Mutational analysis of a minibinder against a lysozyme inhibitor

The target was a lysozyme inhibitor from Rhodobacterales, or possibly one domain of it. The site lay across its β-strands and adjoining loops, where nonpolar side chains were interspersed with polar ones.

Target sequence: MKYALTLLTLAGTPAVAQTLDLACTGTAPDWSLTLNGETVEFDYRRTSDLTLMLDTPAVGEAAPRALTLIGRGDSAILILEKTDACRFGTDAGGYDAMVLTQRGETPVLLTGCCLS

Starting minibinder, 74 residues: MKEAEVKIYLIKDKELKLLSKKRMKVGETYNINEEILKEYGVPPVEVPIGDVENYPVIYKLPNGYFVIPYRKIS

Backbone model:
């Protein structure tokens, strides 16, 4: 399959573009999160500026992935897994999203969808 | 001396349950071969306690996840 090696170098697989830009939302409770490069804006009861510090796959798996988000006086872990259930106006699939908040002693689990 | 709080969470059916909480020193390694993880068929894993907040280890289960973050205390 000689053309398969050539396909690995085409625009569909840019070797230098490993960033994942995301727009995430959920309800009950309402929350939103955007990731642009390493810059994160997280809105749950208040808006927090966070930085993407780690992107860690599940042990022995390619997915889900845990994104560690750290800011001043706030942190969260965004867990992503691709799913067909998260589509918003495109044919491309989105991500099932879970956010584990680490605001004080009692973390909250938020659920929703992210689109890339 | 820097310390961290290591927690083991189970996420199942969109619900969060704290299974374990332990205070450790930065530089120690947490061996997660406790009875709890064996109950769920998760192999033992070592979590190094570094000078970074929230180094999560995730195990995928048939209908959930273990998430093992830690939070630096000092």
């Amino acid at each position: 399959m000689k053309y398969a090696l050539t396909l690995l170098t085409l625009a569909g697989t840019p070797a230098v573009a490993q960033t994942l830009d995301l727009a995430c939302t959920g309800t009950a409770p309402d929350w939103s999160l955007t990731l642009n490069g390493e810059t994160v804006e997280f809105d749950y009861r208040r808006t927090s500026d966070l930085t993407l510090m780690l992107d860690t796959p599940a042990v022995g798996e390619a997915a889900p992935r845990a994104l560690t988000l750290i800011g001043r006086g706030d942190s969260a872990i965004l867990i992503l897994e691709k799913t067909d259930a998260c589509r918003f106006g495109t044919d491309a699939g989105g991500y099932d999203a879970m956010v584990l908040t680490q605001r004080g002693e009692t973390p909250v689990l938020l659920t929703g969808c992210c689109l890339s | 001396m820097k310390e961290a709080e290591v927690k083991i969470y189970l996420i199942k059916d969109k619900e969060l349950k704290l299974l374990s909480k332990k205070r450790m020193k930065v530089g120690e390694t947490y061996n997660i071969n406790e009875e709890i993880l064996k109950e769920y068929g998760v192999p033992p894993v070592e979590v190094p306690i570094g000078d970074v907040e929230n180094y999560p280890v995730i195990y995928k289960l048939p209908n959930g996840y273990f998430v093992i973050p830690y939070r630096k205390i000092s």

Each variant was made from the best design so far and compared with it. All structures and effects on binding were computed by structure prediction, and none was measured in the laboratory.

The first variant, E53R, left the modelled interaction about as strong as before and was not kept. In a binder loop, E53 had only grazed target T68 and I70, and arginine found no lasting partner. Binder P69 also lost its packing against target I77, at no apparent cost.

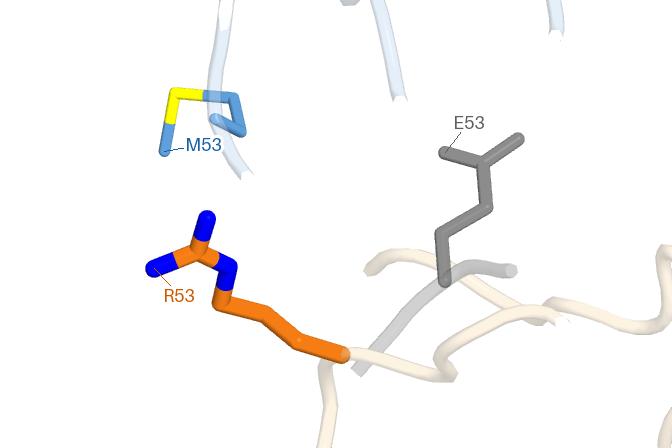
E53R near target M53, with the old binder laid onto the new pose, the old side chain in gray, the new one in orange and the target in blue. The close-ups each come from a single predicted structure, whose polar contacts are dashed; the text goes by what most predictions agree on, which may be fewer bonds.

I11E/E15A made the modelled interaction far weaker. On the binder's first strand, I11 had rested against target M98 and L109, while E15, on the second, only brushed L109. The variant could not be placed with confidence. A charge facing that nonpolar patch was the likelier cause, although neither mutation was tested alone.

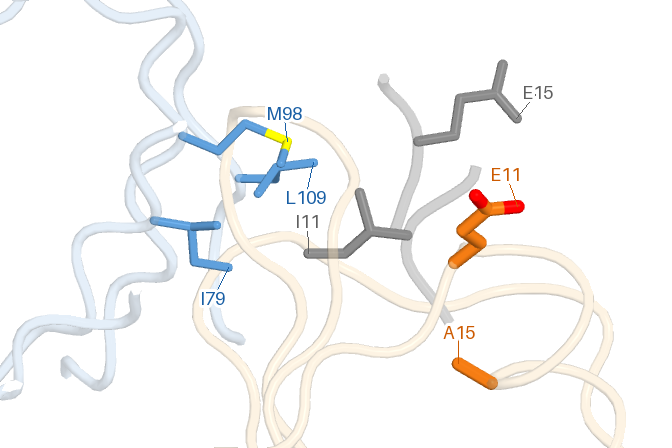
I11E/E15A laid onto the earlier pose, with target I79, M98 and L109.

With K60L, the modelled interaction weakened greatly. K60, on the binder's fifth strand, had lain against target P64 and formed a salt bridge with target E81. Leucine cannot pair with a carboxylate, and the lack of any reliable pose suggested that this charge pair helped to position the binder.

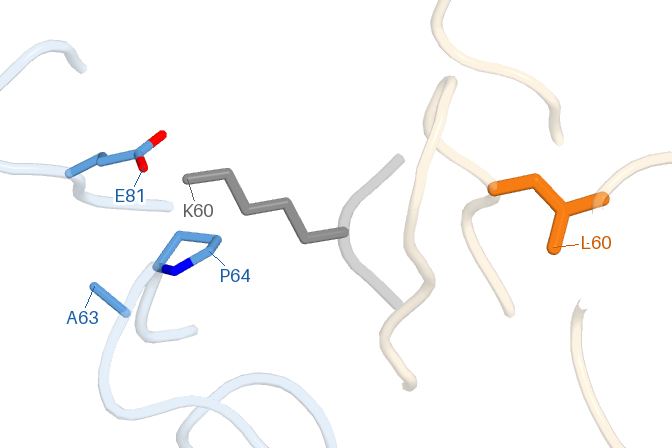
K60L laid onto the earlier pose, with target A63, P64 and E81.

Y59F made little difference to the predicted strength and was set aside. Either ring at this fifth-strand position lay against target V59, so the hydroxyl appeared dispensable. Elsewhere, binder N54 gained packing against target T68, while binder I58 lost contact with target I79.

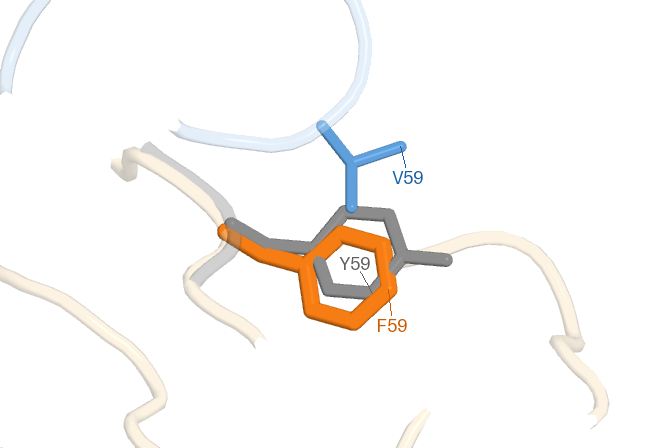
Y59F beside target V59.

M24A strengthened the modelled interaction, and this variant became the best design so far. Neither methionine nor alanine at this position on the binder's second strand made sustained contact with the target, so the contacts did not explain the gain.

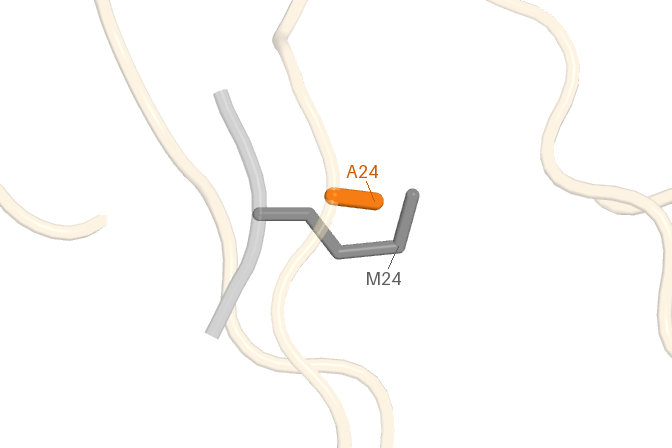
M24A, with no target residue near enough to be drawn.

E39K/N54L gave a far stronger modelled interaction, and both mutations were carried forward. Binder position 39, in the helix, had no stable target contact before or after. On the fifth strand, N54 had packed against target T68 and I77 and hydrogen-bonded to Q102 and the T68 backbone. Leucine gave up those bonds and settled against target T68, I70 and I77. Binder R71 also gained a hydrogen bond to target S75, and binder P56 gained contact with target A66. A better match to the target's two isoleucines was a plausible explanation, but no variant separated the mutations.

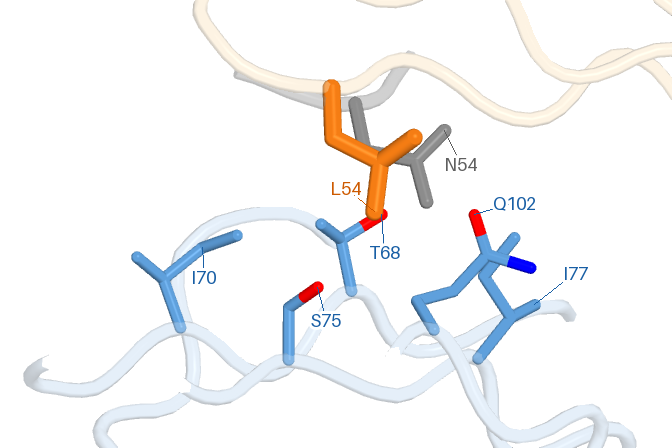
N54L among target T68, I70, S75, I77 and Q102.

The modelled interaction was weaker with N63D, which was discarded. Neither side chain at this binder loop position engaged the target steadily. The mutation added a negative charge, but the contacts offered no reason for the loss.

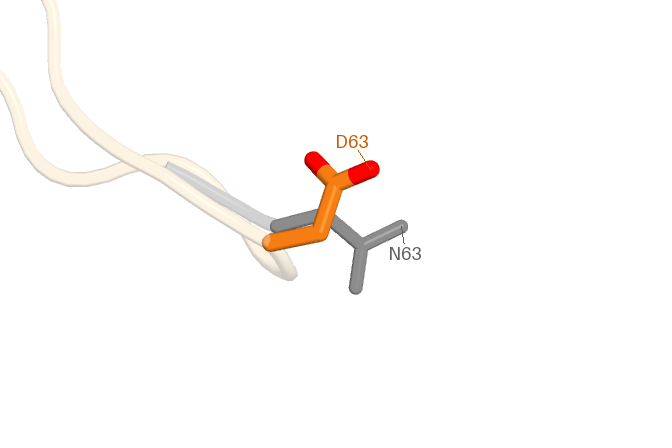
N63D, with no target residue within drawing distance.

I11V/L16N weakened the modelled interaction sharply. Valine at binder position 11 still reached target M98 and L109. On the second strand, however, L16 had covered target L100, P107 and L109, and asparagine retained only L109. A polar amide probably suited this hydrophobic patch poorly, though the smaller valine may have contributed. A new hydrogen bond from binder K7 to target Q102 did not compensate.

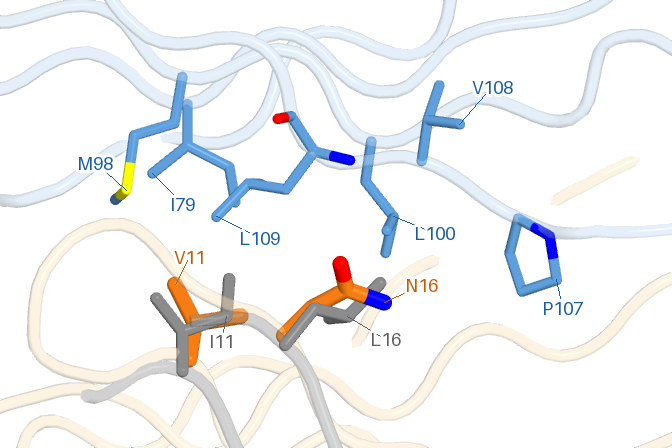
I11V/L16N with target I79, M98, L100, P107, V108 and L109.

For E15Y/R71L, the modelled interaction was much weaker. Binder E15 had been at the margin of target L109, whereas R71, on the sixth strand, had hydrogen-bonded to target S75 and Q102. No dependable pose emerged. The leucine side chain could not supply those bonds, which may have accounted for the loss, although an effect of the tyrosine could not be excluded.

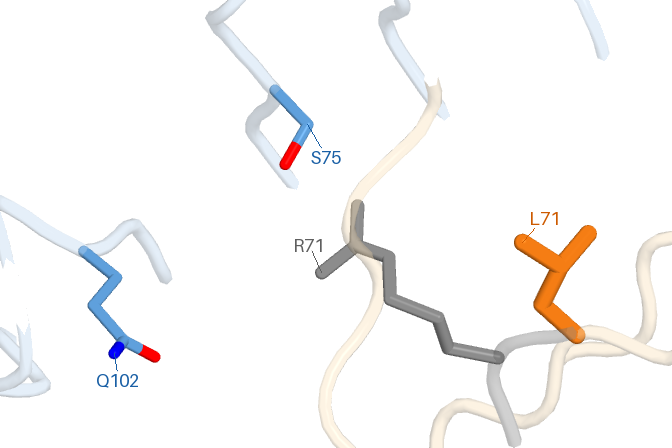
R71L with target S75 and Q102.

I11L/V67I produced a large drop in predicted strength. Binder I11 had sat against target M98 and L109, and V67, on the sixth strand, had lightly touched target I79 and L100. Both replacements were nonpolar, yet the binder's position became uncertain. This region may have been sensitive to altered branching at 11, an extra carbon at 67, or both.

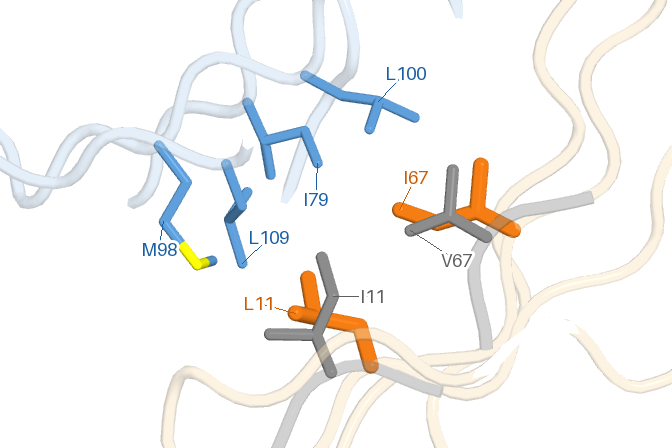
I11L/V67I with target I79, M98, L100 and L109.

After I32V, the modelled interaction was essentially unchanged, and isoleucine was retained. This binder loop residue had no persistent target contact in either form, consistent with its tolerance of a slightly smaller side chain.

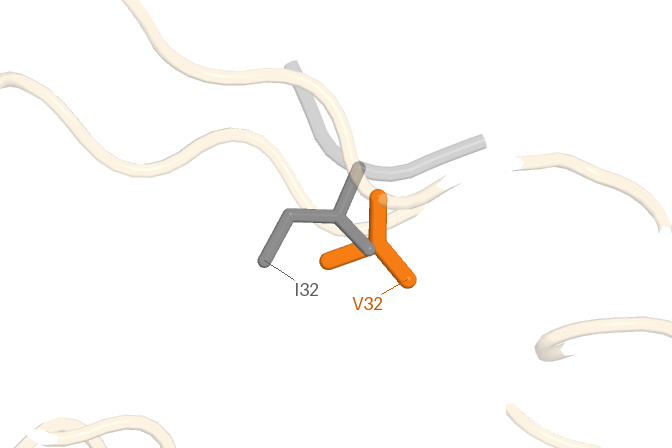
I32V, with no target residue close enough to show.

L16G left the modelled interaction far weaker. Glycine removed the binder side chain that had covered target L100, P107 and L109, and no trustworthy pose remained. This single mutation isolated the importance of position 16. Lost hydrophobic packing would also fit the earlier asparagine variant, although glycine may additionally have loosened the strand.

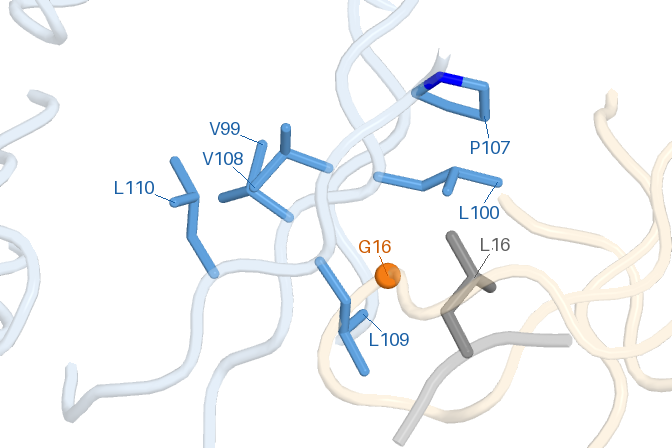
L16G laid onto the earlier pose, with target residues including L100, P107, V108 and L109.

The predicted strength held about level with P56A, which was not adopted. On the binder's fifth strand, proline had contacted target A66 and I77. Alanine kept only I77, suggesting that neither the ring nor its contact with A66 was essential.

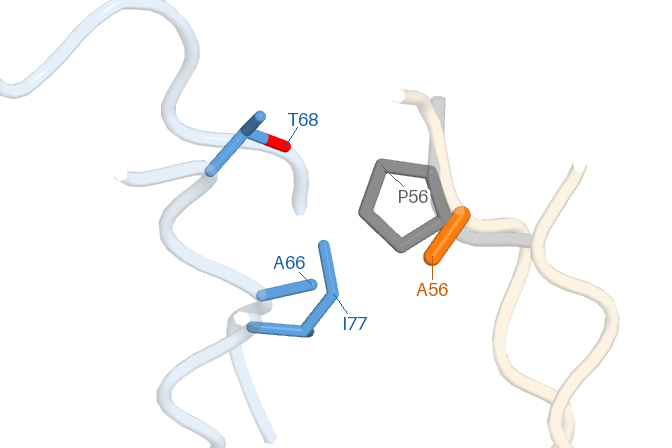
P56A with target A66, T68 and I77.

R71I greatly weakened the modelled interaction. The arginine's hydrogen bonds to target S75 and Q102 disappeared, and isoleucine made no lasting contact in their place. Binder L54 also lost its packing against target T68, while binder K7 gained a hydrogen bond to target Q102. Together with the earlier leucine variant, this suggested that position 71 needed a long side chain able to donate hydrogen bonds.

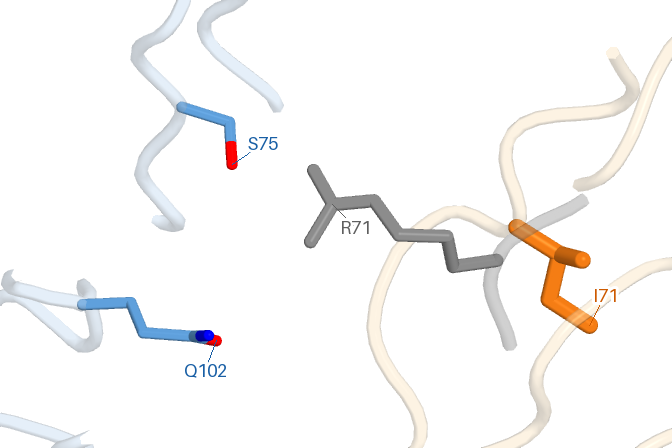
R71I with target S75 and Q102.

With P69A, the modelled interaction grew stronger, and the mutation was kept. Proline and alanine on the binder's sixth strand both merely skimmed target I77. The new contacts arose elsewhere: binder K7 hydrogen-bonded to target Q102, binder L16 reached target V108, and binder Y65 met target I79. Removing proline's backbone constraint may have let the binder seat more closely.

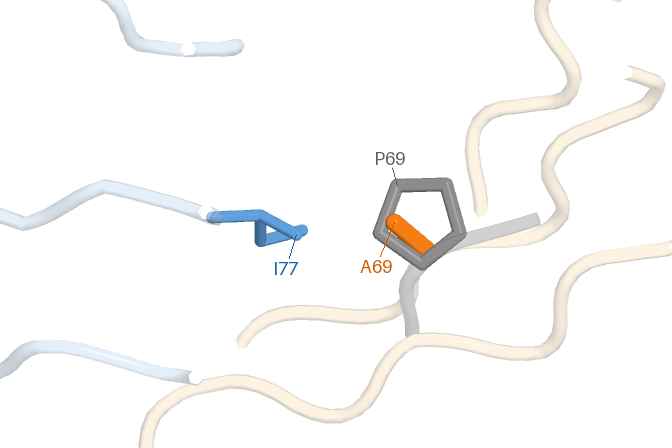
P69A beside target I77.

I58W/Y59L resulted in a far weaker modelled interaction. On the binder's fifth strand, I58 had packed against target A58, A66 and I79 and shared a backbone hydrogen bond with target V59. Tryptophan spread further, onto target T56, P57, P64 and R65, and hydrogen-bonded to the P57 backbone, but the bond to V59 was lost. Binder L59 scarcely reached target V59, against which tyrosine had rested. The wider contact apparently could not replace the backbone pairing and aromatic packing, although the effects of the two mutations were not separated.

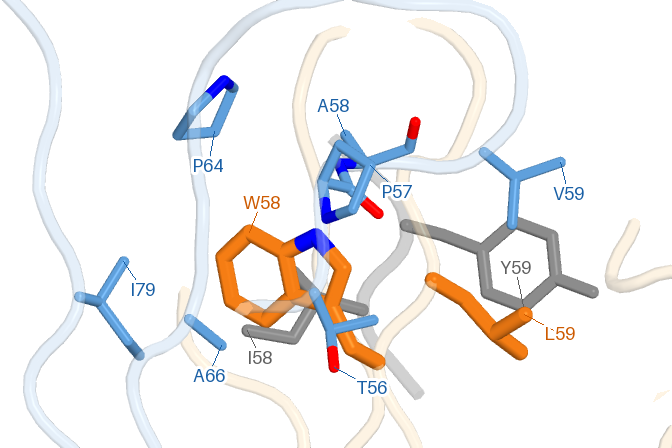
I58W/Y59L with target T56, P57, A58, V59, P64, A66 and I79.

The best design overall was M24A/E39K/N54L/P69A. Its interface was confidently predicted, and its modelled interaction was far stronger than that of the starting design.

Final sequence: MKEAEVKIYLIKDKELKLLSKKRAKVGETYNINEEILKKYGVPPVEVPIGDVELYPVIYKLPNGYFVIAYRKIS

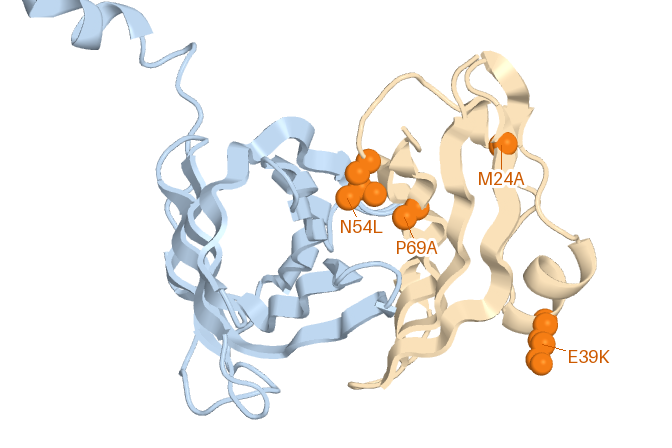
The final complex, with the target in pale blue, the binder in pale orange and the side chains that differ from the start as orange spheres.

Overall, the predictions favored hydrophobic coverage of the target's strands, supported by specific polar contacts. Single mutations gave the clearest support to leucine at binder position 16, over target L100, P107 and L109; lysine at 60, paired with target E81; and arginine at 71, hydrogen-bonded to target S75. Paired mutations pointed less certainly to isoleucine at 11 against target M98 and L109, leucine at 54 against target I70 and I77, and isoleucine at 58 with its backbone bonded to target V59. Either tyrosine or phenylalanine served at 59, and alanine was favored at 24 and 69 despite little or no direct contact.

The predictions disfavored removing the side chain at binder position 16, replacing K60 or R71 with aliphatic residues, and placing aspartate at 63. Every variant that altered I11 also fared badly, even with a similar side chain, as did the one that placed tryptophan at 58. They favored preserving the fit at these positions over simply touching more of the target.